Researcher: The target is an HTH merR-type domain-containing protein from Caulobacter, with the sequence MQAAALSKNNTAAPRFSLRSSELPIGVVAEQLGLTLRAIRHYEEMGLIACGRGPKNVRTLGQSARARLAAIADLKSLGLPISEIVDLLGEDGACPDRLKTRLRAQLEALDARRTAIAGYLSGL

The starting minibinder is SAEEEAEEALASLERFLRSLRAFMRRIERAMEEVRRRLRRGGSRELEEELRELEDDYEEVQRAYEIYREDYEAVRRRLEELRRRRRQQ

A model of the two together, with the target as the first chain:
Amino acid sequence: MQAAALSKNNTAAPRFSLRSSELPIGVVAEQLGLTLRAIRHYEEMGLIACGRGPKNVRTLGQSARARLAAIADLKSLGLPISEIVDLLGEDGACPDRLKTRLRAQLEALDARRTAIAGYLSGL
Amino acid sequence: SAEEEAEEALASLERFLRSLRAFMRRIERAMEEVRRRLRRGGSRELEEELRELEDDYEEVQRAYEIYREDYEAVRRRLEELRRRRRQQ
Repeated sequence: MQAAALSKNNTAAPRFSLRSSELPIGVVAEQLGLTLRAIRHYEEMGLIACGRGPKNVRTLGQSARARLAAIADLKSLGLPISEIVDLLGEDGACPDRLKTRLRAQLEALDARRTAIAGYLSGL
Repeated sequence: SAEEEAEEALASLERFLRSLRAFMRRIERAMEEVRRRLRRGGSRELEEELRELEDDYEEVQRAYEIYREDYEAVRRRLEELRRRRRQQ
């Protein structure tokens, strides 16, 4: 006999169907502006790991969501995915390597701004 | 309190439902775009893309139904808690 069936008859407060630390991939994708295809691609590359919830829905725990947010942020800053793979590694980003790369990105963007400004003034 | 916990759960569930609906609408728009391209000339890649989008839609829809059921159950629980408090 199932204890869950007896519990249903006793108590009124329904609970979330998913564990509090796990969110469906659709919620996460919408929040981050990503497609499910992109997230599957990142999983295939080993950048994140998905769980499974009720009805076999893909879920993302806290760690996977943090890594995915970092991936989305770095892409928005102009880094190609191949570099993001290198920077994040299996254990997460090394803060020093990330700082160094982002400082280099800033310098490259400043140089480009200066070059464009020079081109404009020459017209 | 139980009433406060139910109110917080409803707020969370509402946010999740809203996010899932928004994502389903994005998938629907993507599927319509692929269907338009298929009408102009199909390819294996487009057919695969459509199947993947359809599978994605179904997965998001399943998550939506789970949270919708939880939302309704918590809403009824909150109404019950408020009724009991008034009746003391």

Where do they meet?

Modeller: Two binder helices share the site. The first lies against target L23, G26, V27, E30 and L36. The second runs past the target's basic R37, R40, K55 and R58 and reaches its loop around F16. All structures and outcomes here are computed, with each change judged by a prediction model's score for the interface and nothing measured.

Researcher: The starting design is our parent sequence, and the first step is R26Y+E52R. Binder R26 forms a salt bridge with target E30 and hydrogen-bonds to the target's L34 backbone, while binder E52 pairs with target R37 and R40. What happens?

Modeller: Predicted affinity falls sharply, and no reliable pose emerges. Tyrosine cannot supply the charge at 26, and arginine at 52 would face like charges. Either could be responsible.

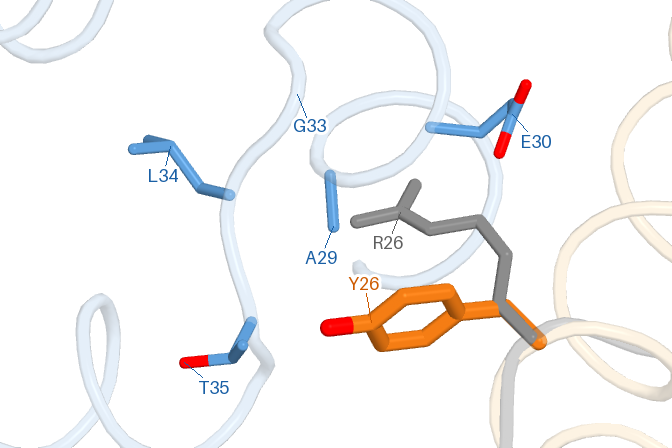
R26Y overlaid on the parent pose near target E30 and L34, with the old side chain gray, the new one orange and target residues blue. These views use one predicted model apiece and draw its polar contacts as dashes; the text follows the consensus of the predictions, so the two can differ.

Researcher: What about A2E+F23K? Binder A2 has no lasting contact, and F23 rests on target G26, A29, E30 and L36.

Modeller: The pair is predicted to be strongly deleterious, leaving the binder's placement uncertain. The likelier cause is a charged lysine replacing a ring on a largely nonpolar patch.

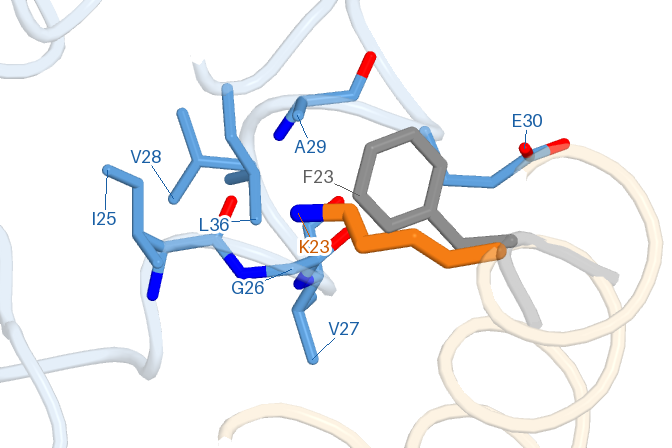
F23K overlaid on the parent pose beside target G26, A29, E30 and L36.

Researcher: Next is S19Y+R62E. Binder S19 touches target V27 and E30, and R62 lies against target K55, hydrogen-bonding to its backbone.

Modeller: Predicted binding is greatly reduced, with no dependable pose. Tyrosine may crowd the space serine fits, and glutamate cannot donate arginine's hydrogen bond.

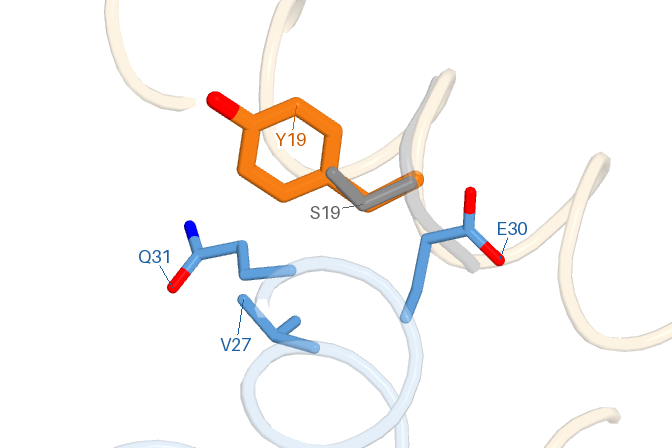
S19Y overlaid on the parent pose near target V27, E30 and Q31.

Researcher: And A9L+E59Y? Binder A9 has no regular partner. E59 contacts target V57 and holds target R58 through both a salt bridge and a backbone hydrogen bond.

Modeller: That variant is far inferior by the score and finds no convincing position. Losing the acid beside target R58 is a plausible reason.

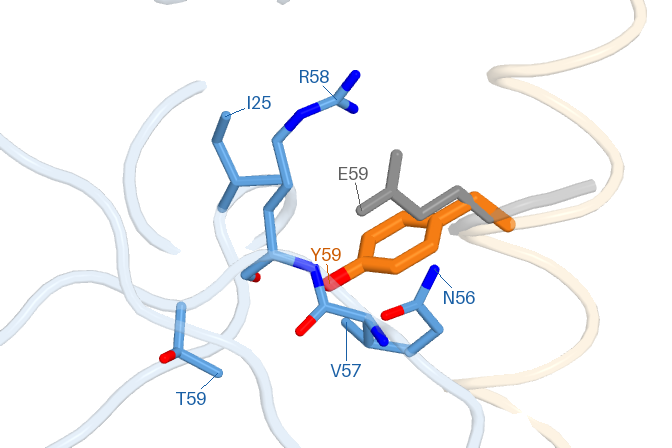
E59Y overlaid on the parent pose near target V57 and R58.

Researcher: How does E49K+E59Q fare? Binder E49 only grazes target R37, and glutamine is about the size of the glutamate that pairs with target R58.

Modeller: Predicted affinity falls steeply, and the pose is unresolved. Shape alone may not suffice at 59, though the lysine also adds positive charge near a basic surface.

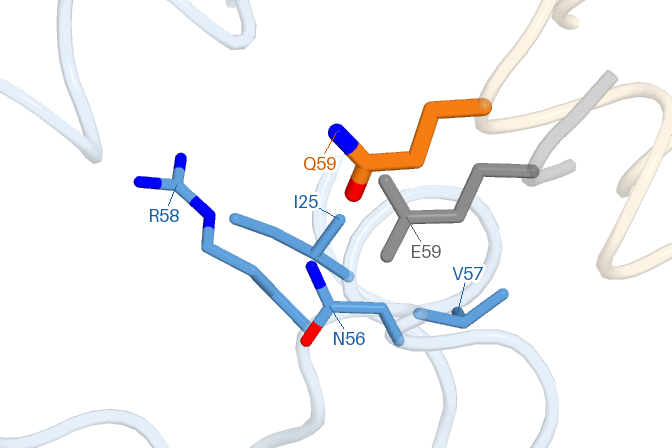
E59Q beside target N56, V57 and R58.

Researcher: Take R26Q+D70F. Binder R26 links to target E30 and L34, and D70 brushes target R15 and F16.

Modeller: It is inferior by the score, and the binder docks differently. Its Q26 now meets target P95 and L98, while F70 has no stable partner. The arginine may help fix the original orientation.

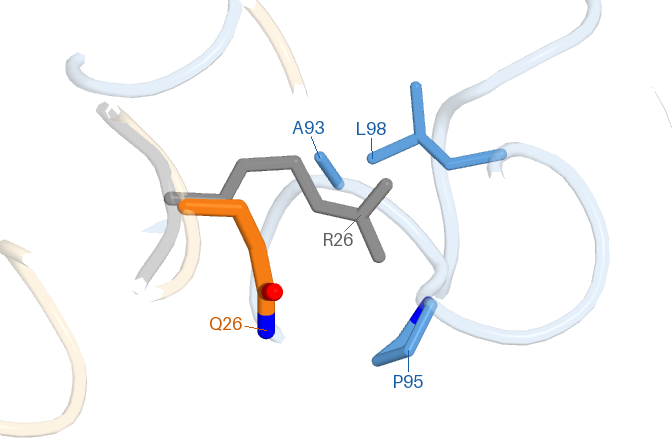
R26Q near target A93, P95 and L98, with the old binder overlaid on the new pose.

Researcher: Then E49L+E59D, which removes the binder's light touch on target R37 and shortens the acid holding target R58?

Modeller: Predicted binding is much reduced, without a trustworthy pose. Aspartate keeps the charge but may lack the reach to engage both side chain and backbone. The leucine could also contribute.

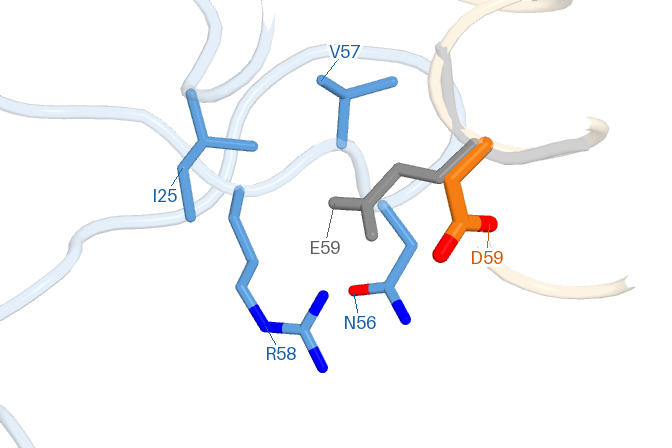
E59D overlaid on the parent pose near target V57 and R58.

Researcher: What of A9L+I66S? Binder A9 is unengaged, and I66 nestles against target P54 and K55.

Modeller: This step is predicted to be highly deleterious, and no firm pose appears. Serine would give up much of isoleucine's nonpolar contact, although A9L is not cleared of blame.

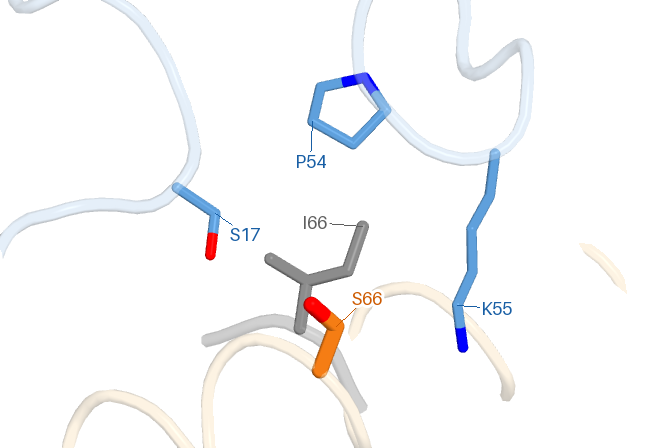
I66S overlaid on the parent pose near target P54 and K55.

Researcher: Consider E49K+D56N. Binder E49 skims target R37, while D56 touches target L36 and pairs with target R40.

Modeller: Predicted affinity falls a long way, with the docking left uncertain. Removing two acids and adding a base probably suits this arginine-rich surface poorly.

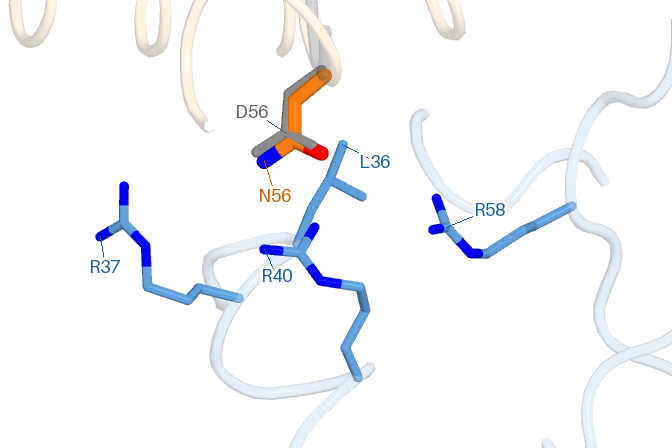
D56N overlaid on the parent pose among target L36, R37, R40 and R58.

Researcher: Now F23Y+R37K. Binder F23 covers target G26, A29, E30 and L36, and the binder's own R37 has no consistent contact.

Modeller: Predicted affinity rises, and this becomes the parent sequence. Binder Y23 still lies on target A29, E30 and L36 and adds a hydrogen bond to that leucine's backbone. Binder D56 also gains a salt bridge with target R58. Since binder K37 stays unengaged, the likely explanation is a ring that keeps most of its packing while offering a hydroxyl, though the replacements are not separated.

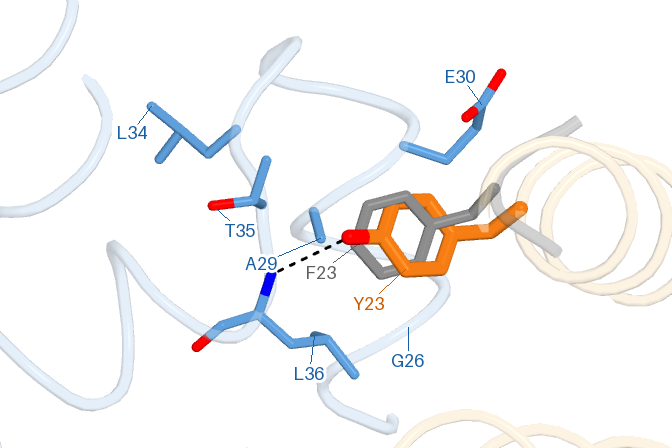
F23Y beside target A29, E30 and L36.

Researcher: On that parent, what does E52Q+E59Y do? The binder's E52 pairs with target R37 and R40, and its E59 with target R58.

Modeller: Predicted binding is severely reduced, and no pose is credible. Neither new side chain can form a salt bridge, which probably leaves those arginines poorly matched.

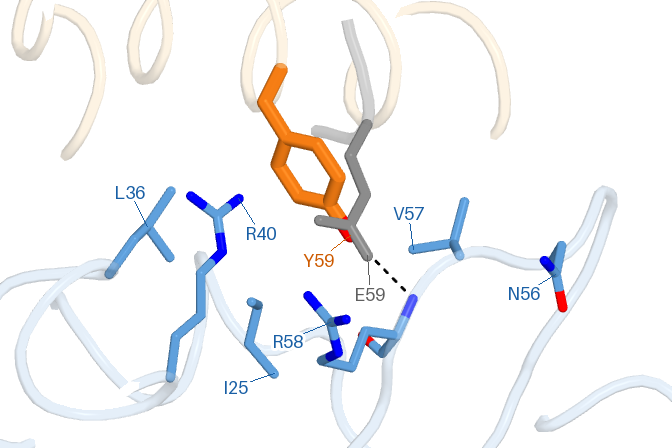
E59Y near target R40, V57 and R58.

Researcher: And D70K+R76K? In this parent, binder D70 forms a salt bridge and a backbone hydrogen bond with target R15. Binder R76 has no steady partner.

Modeller: The step is predicted to be roughly neutral, so the parent stays. The pose shifts, neither lysine holds a contact, and binder E69 also loses its salt bridge to target R15. Those links appear dispensable.

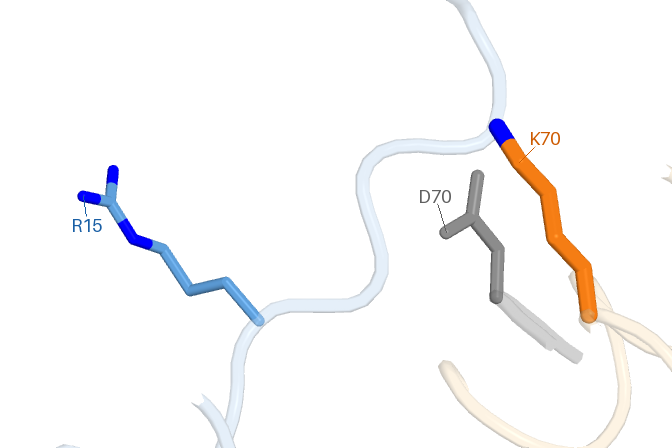
D70K near target R15.

Researcher: Next, R62E+R77L. Binder R62 holds target K55 by packing and a backbone hydrogen bond, and R77 just reaches target L6.

Modeller: By the score, it is far inferior. Binder E62 only skims target K55 and V57, and binder S19 leaves target V27. In exchange, binder L77 settles on target L6 and binder D70 hydrogen-bonds to the target's F16 backbone, evidently too little to compensate. An acid seems attractive beside lysine, but arginine's hold involves the backbone, which glutamate apparently cannot reproduce.

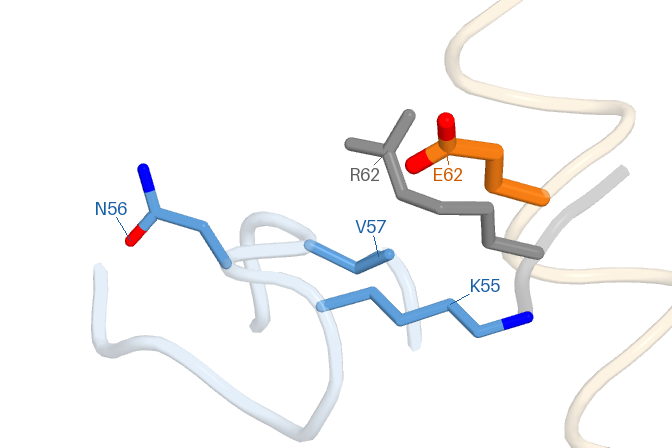
R62E near target K55, N56 and V57.

Researcher: What about A6Y+F16H? Binder A6 makes no lasting contact, and the binder's F16 sits on target L23 and V27.

Modeller: Predicted binding is improved, and both replacements enter the parent sequence. Binder H16 keeps the same partners, while Y6 reaches target A13 and P14. Binder A9 now meets target P14 and F16, and binder L13 joins it on that phenylalanine. Binder E59 loses contact with target V57, and binder E69 with target R15. Broader nonpolar packing at the loop probably outweighs those losses, but either replacement could contribute.

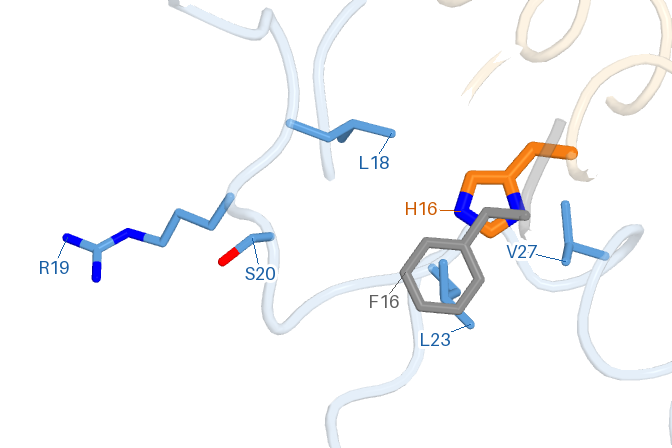
F16H beside target L18, L23 and V27.

Researcher: Then A9G+D56E? Binder A9 now rests on target P14 and F16, and D56 touches target L36 while pairing with target R40 and R58.

Modeller: Predicted binding is essentially unchanged, and the parent is kept. Binder G9 has only a faint contact with target F16. Binder E56 still touches target L36 but forms neither salt bridge. The contacts do not explain this tolerance; perhaps negative charge nearby is enough.

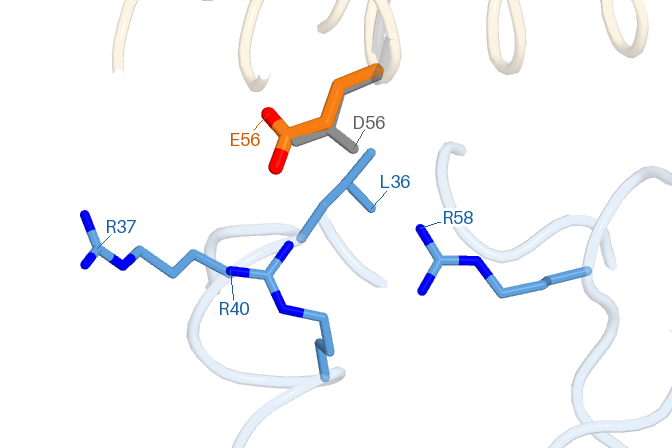
D56E among target L36, R37, R40 and R58.

Researcher: How about L20F+D56Q? Binder L20 lies on target G26 and V27, and D56 has those same links to target L36, R40 and R58.

Modeller: Predicted affinity falls heavily, and the pose shifts. Binder F20 meets target L23, P24 and V27, while Q56 has no stable partner. Binder H16 and S19 pick up target Q31 and binder Y23 touches target G26, but binder Y6 and A9 lose target P14. The bulkier ring may displace the helix, the missing charge may matter, or both.

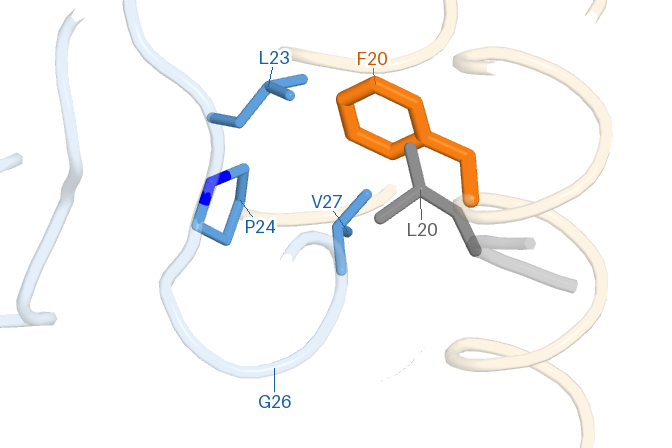
L20F beside target L23, P24, G26 and V27.

Researcher: What follows from E52K+E59L? Binder E52 pairs with target R37 and R40, and E59 grips target R58.

Modeller: It is predicted to be very deleterious, with no settled pose. Lysine would likely be repelled by the arginines, and leucine offers neither a charge nor a side-chain hydrogen bond.

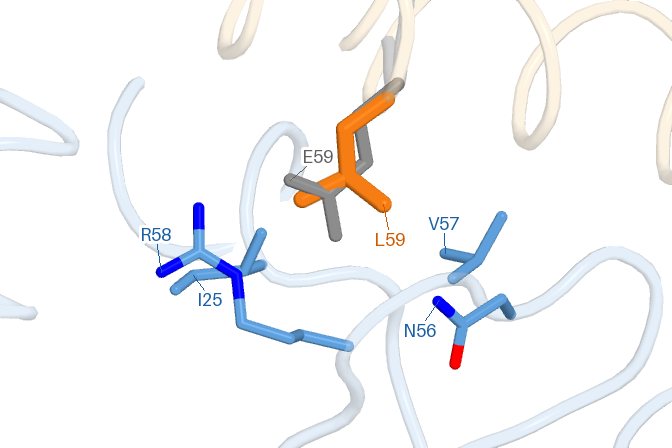
E59L overlaid on the parent pose near target V57 and R58.

Researcher: And Y6H+E59P? Binder Y6 covers target A13 and P14, and E59 again holds target R58.

Modeller: The variant is greatly inferior by the score, and its placement is unreliable. Proline removes the acid and may disrupt the second helix. Histidine's share of the effect is unknown.

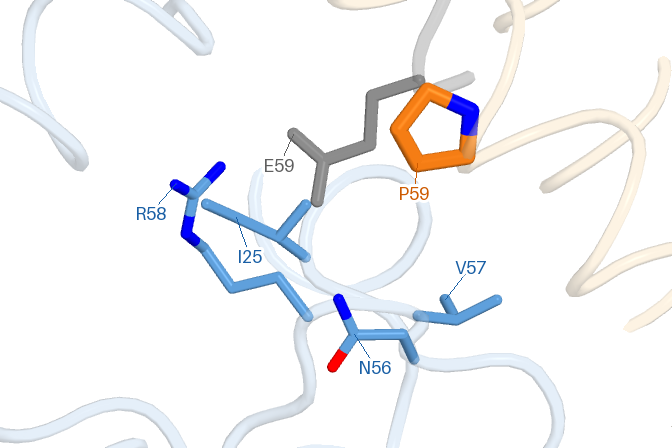
E59P near target N56, V57 and R58.

Researcher: Which design comes out best?

Modeller: The one carrying A6Y+F16H+F23Y+R37K. It is far superior to the start by the score, and its interface is confidently predicted. Its sequence is SAEEEYEEALASLERHLRSLRAYMRRIERAMEEVRRKLRRGGSRELEEELRELEDDYEEVQRAYEIYREDYEAVRRRLEELRRRRRQQ

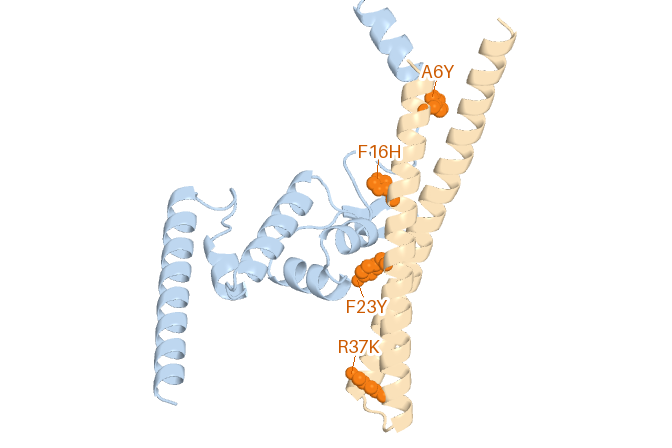
The whole final complex, with the target pale blue, the binder pale orange and side chains that differ from the start as orange spheres.

Researcher: So what does this target want from a binder?

Modeller: On the first helix, the predictions favor tyrosine at 23, packing against target L36 and hydrogen-bonding to its backbone, and arginine at 26 opposite target E30. They also favor tyrosine at 6, beside target P14, together with histidine at 16 on target L23 and V27. Binder S19 and L20 are best left at their present size.

On the second helix, they favor acids facing the target's arginines: glutamate at 52, aspartate or glutamate at 56, and especially glutamate at 59, where every alternative tried belongs to a much poorer variant. Arginine at 62 and nonpolar isoleucine at 66 suit the stretch around target K55, whereas the acid at 70 looks less important.

Because replacements come in pairs, each preference is an inference. Still, the predictions argue against neutralizing or reversing the acids at 52, 56 and 59, putting lysine at 23, or trading the backbone hydrogen bond at 62 for an apparent charge match.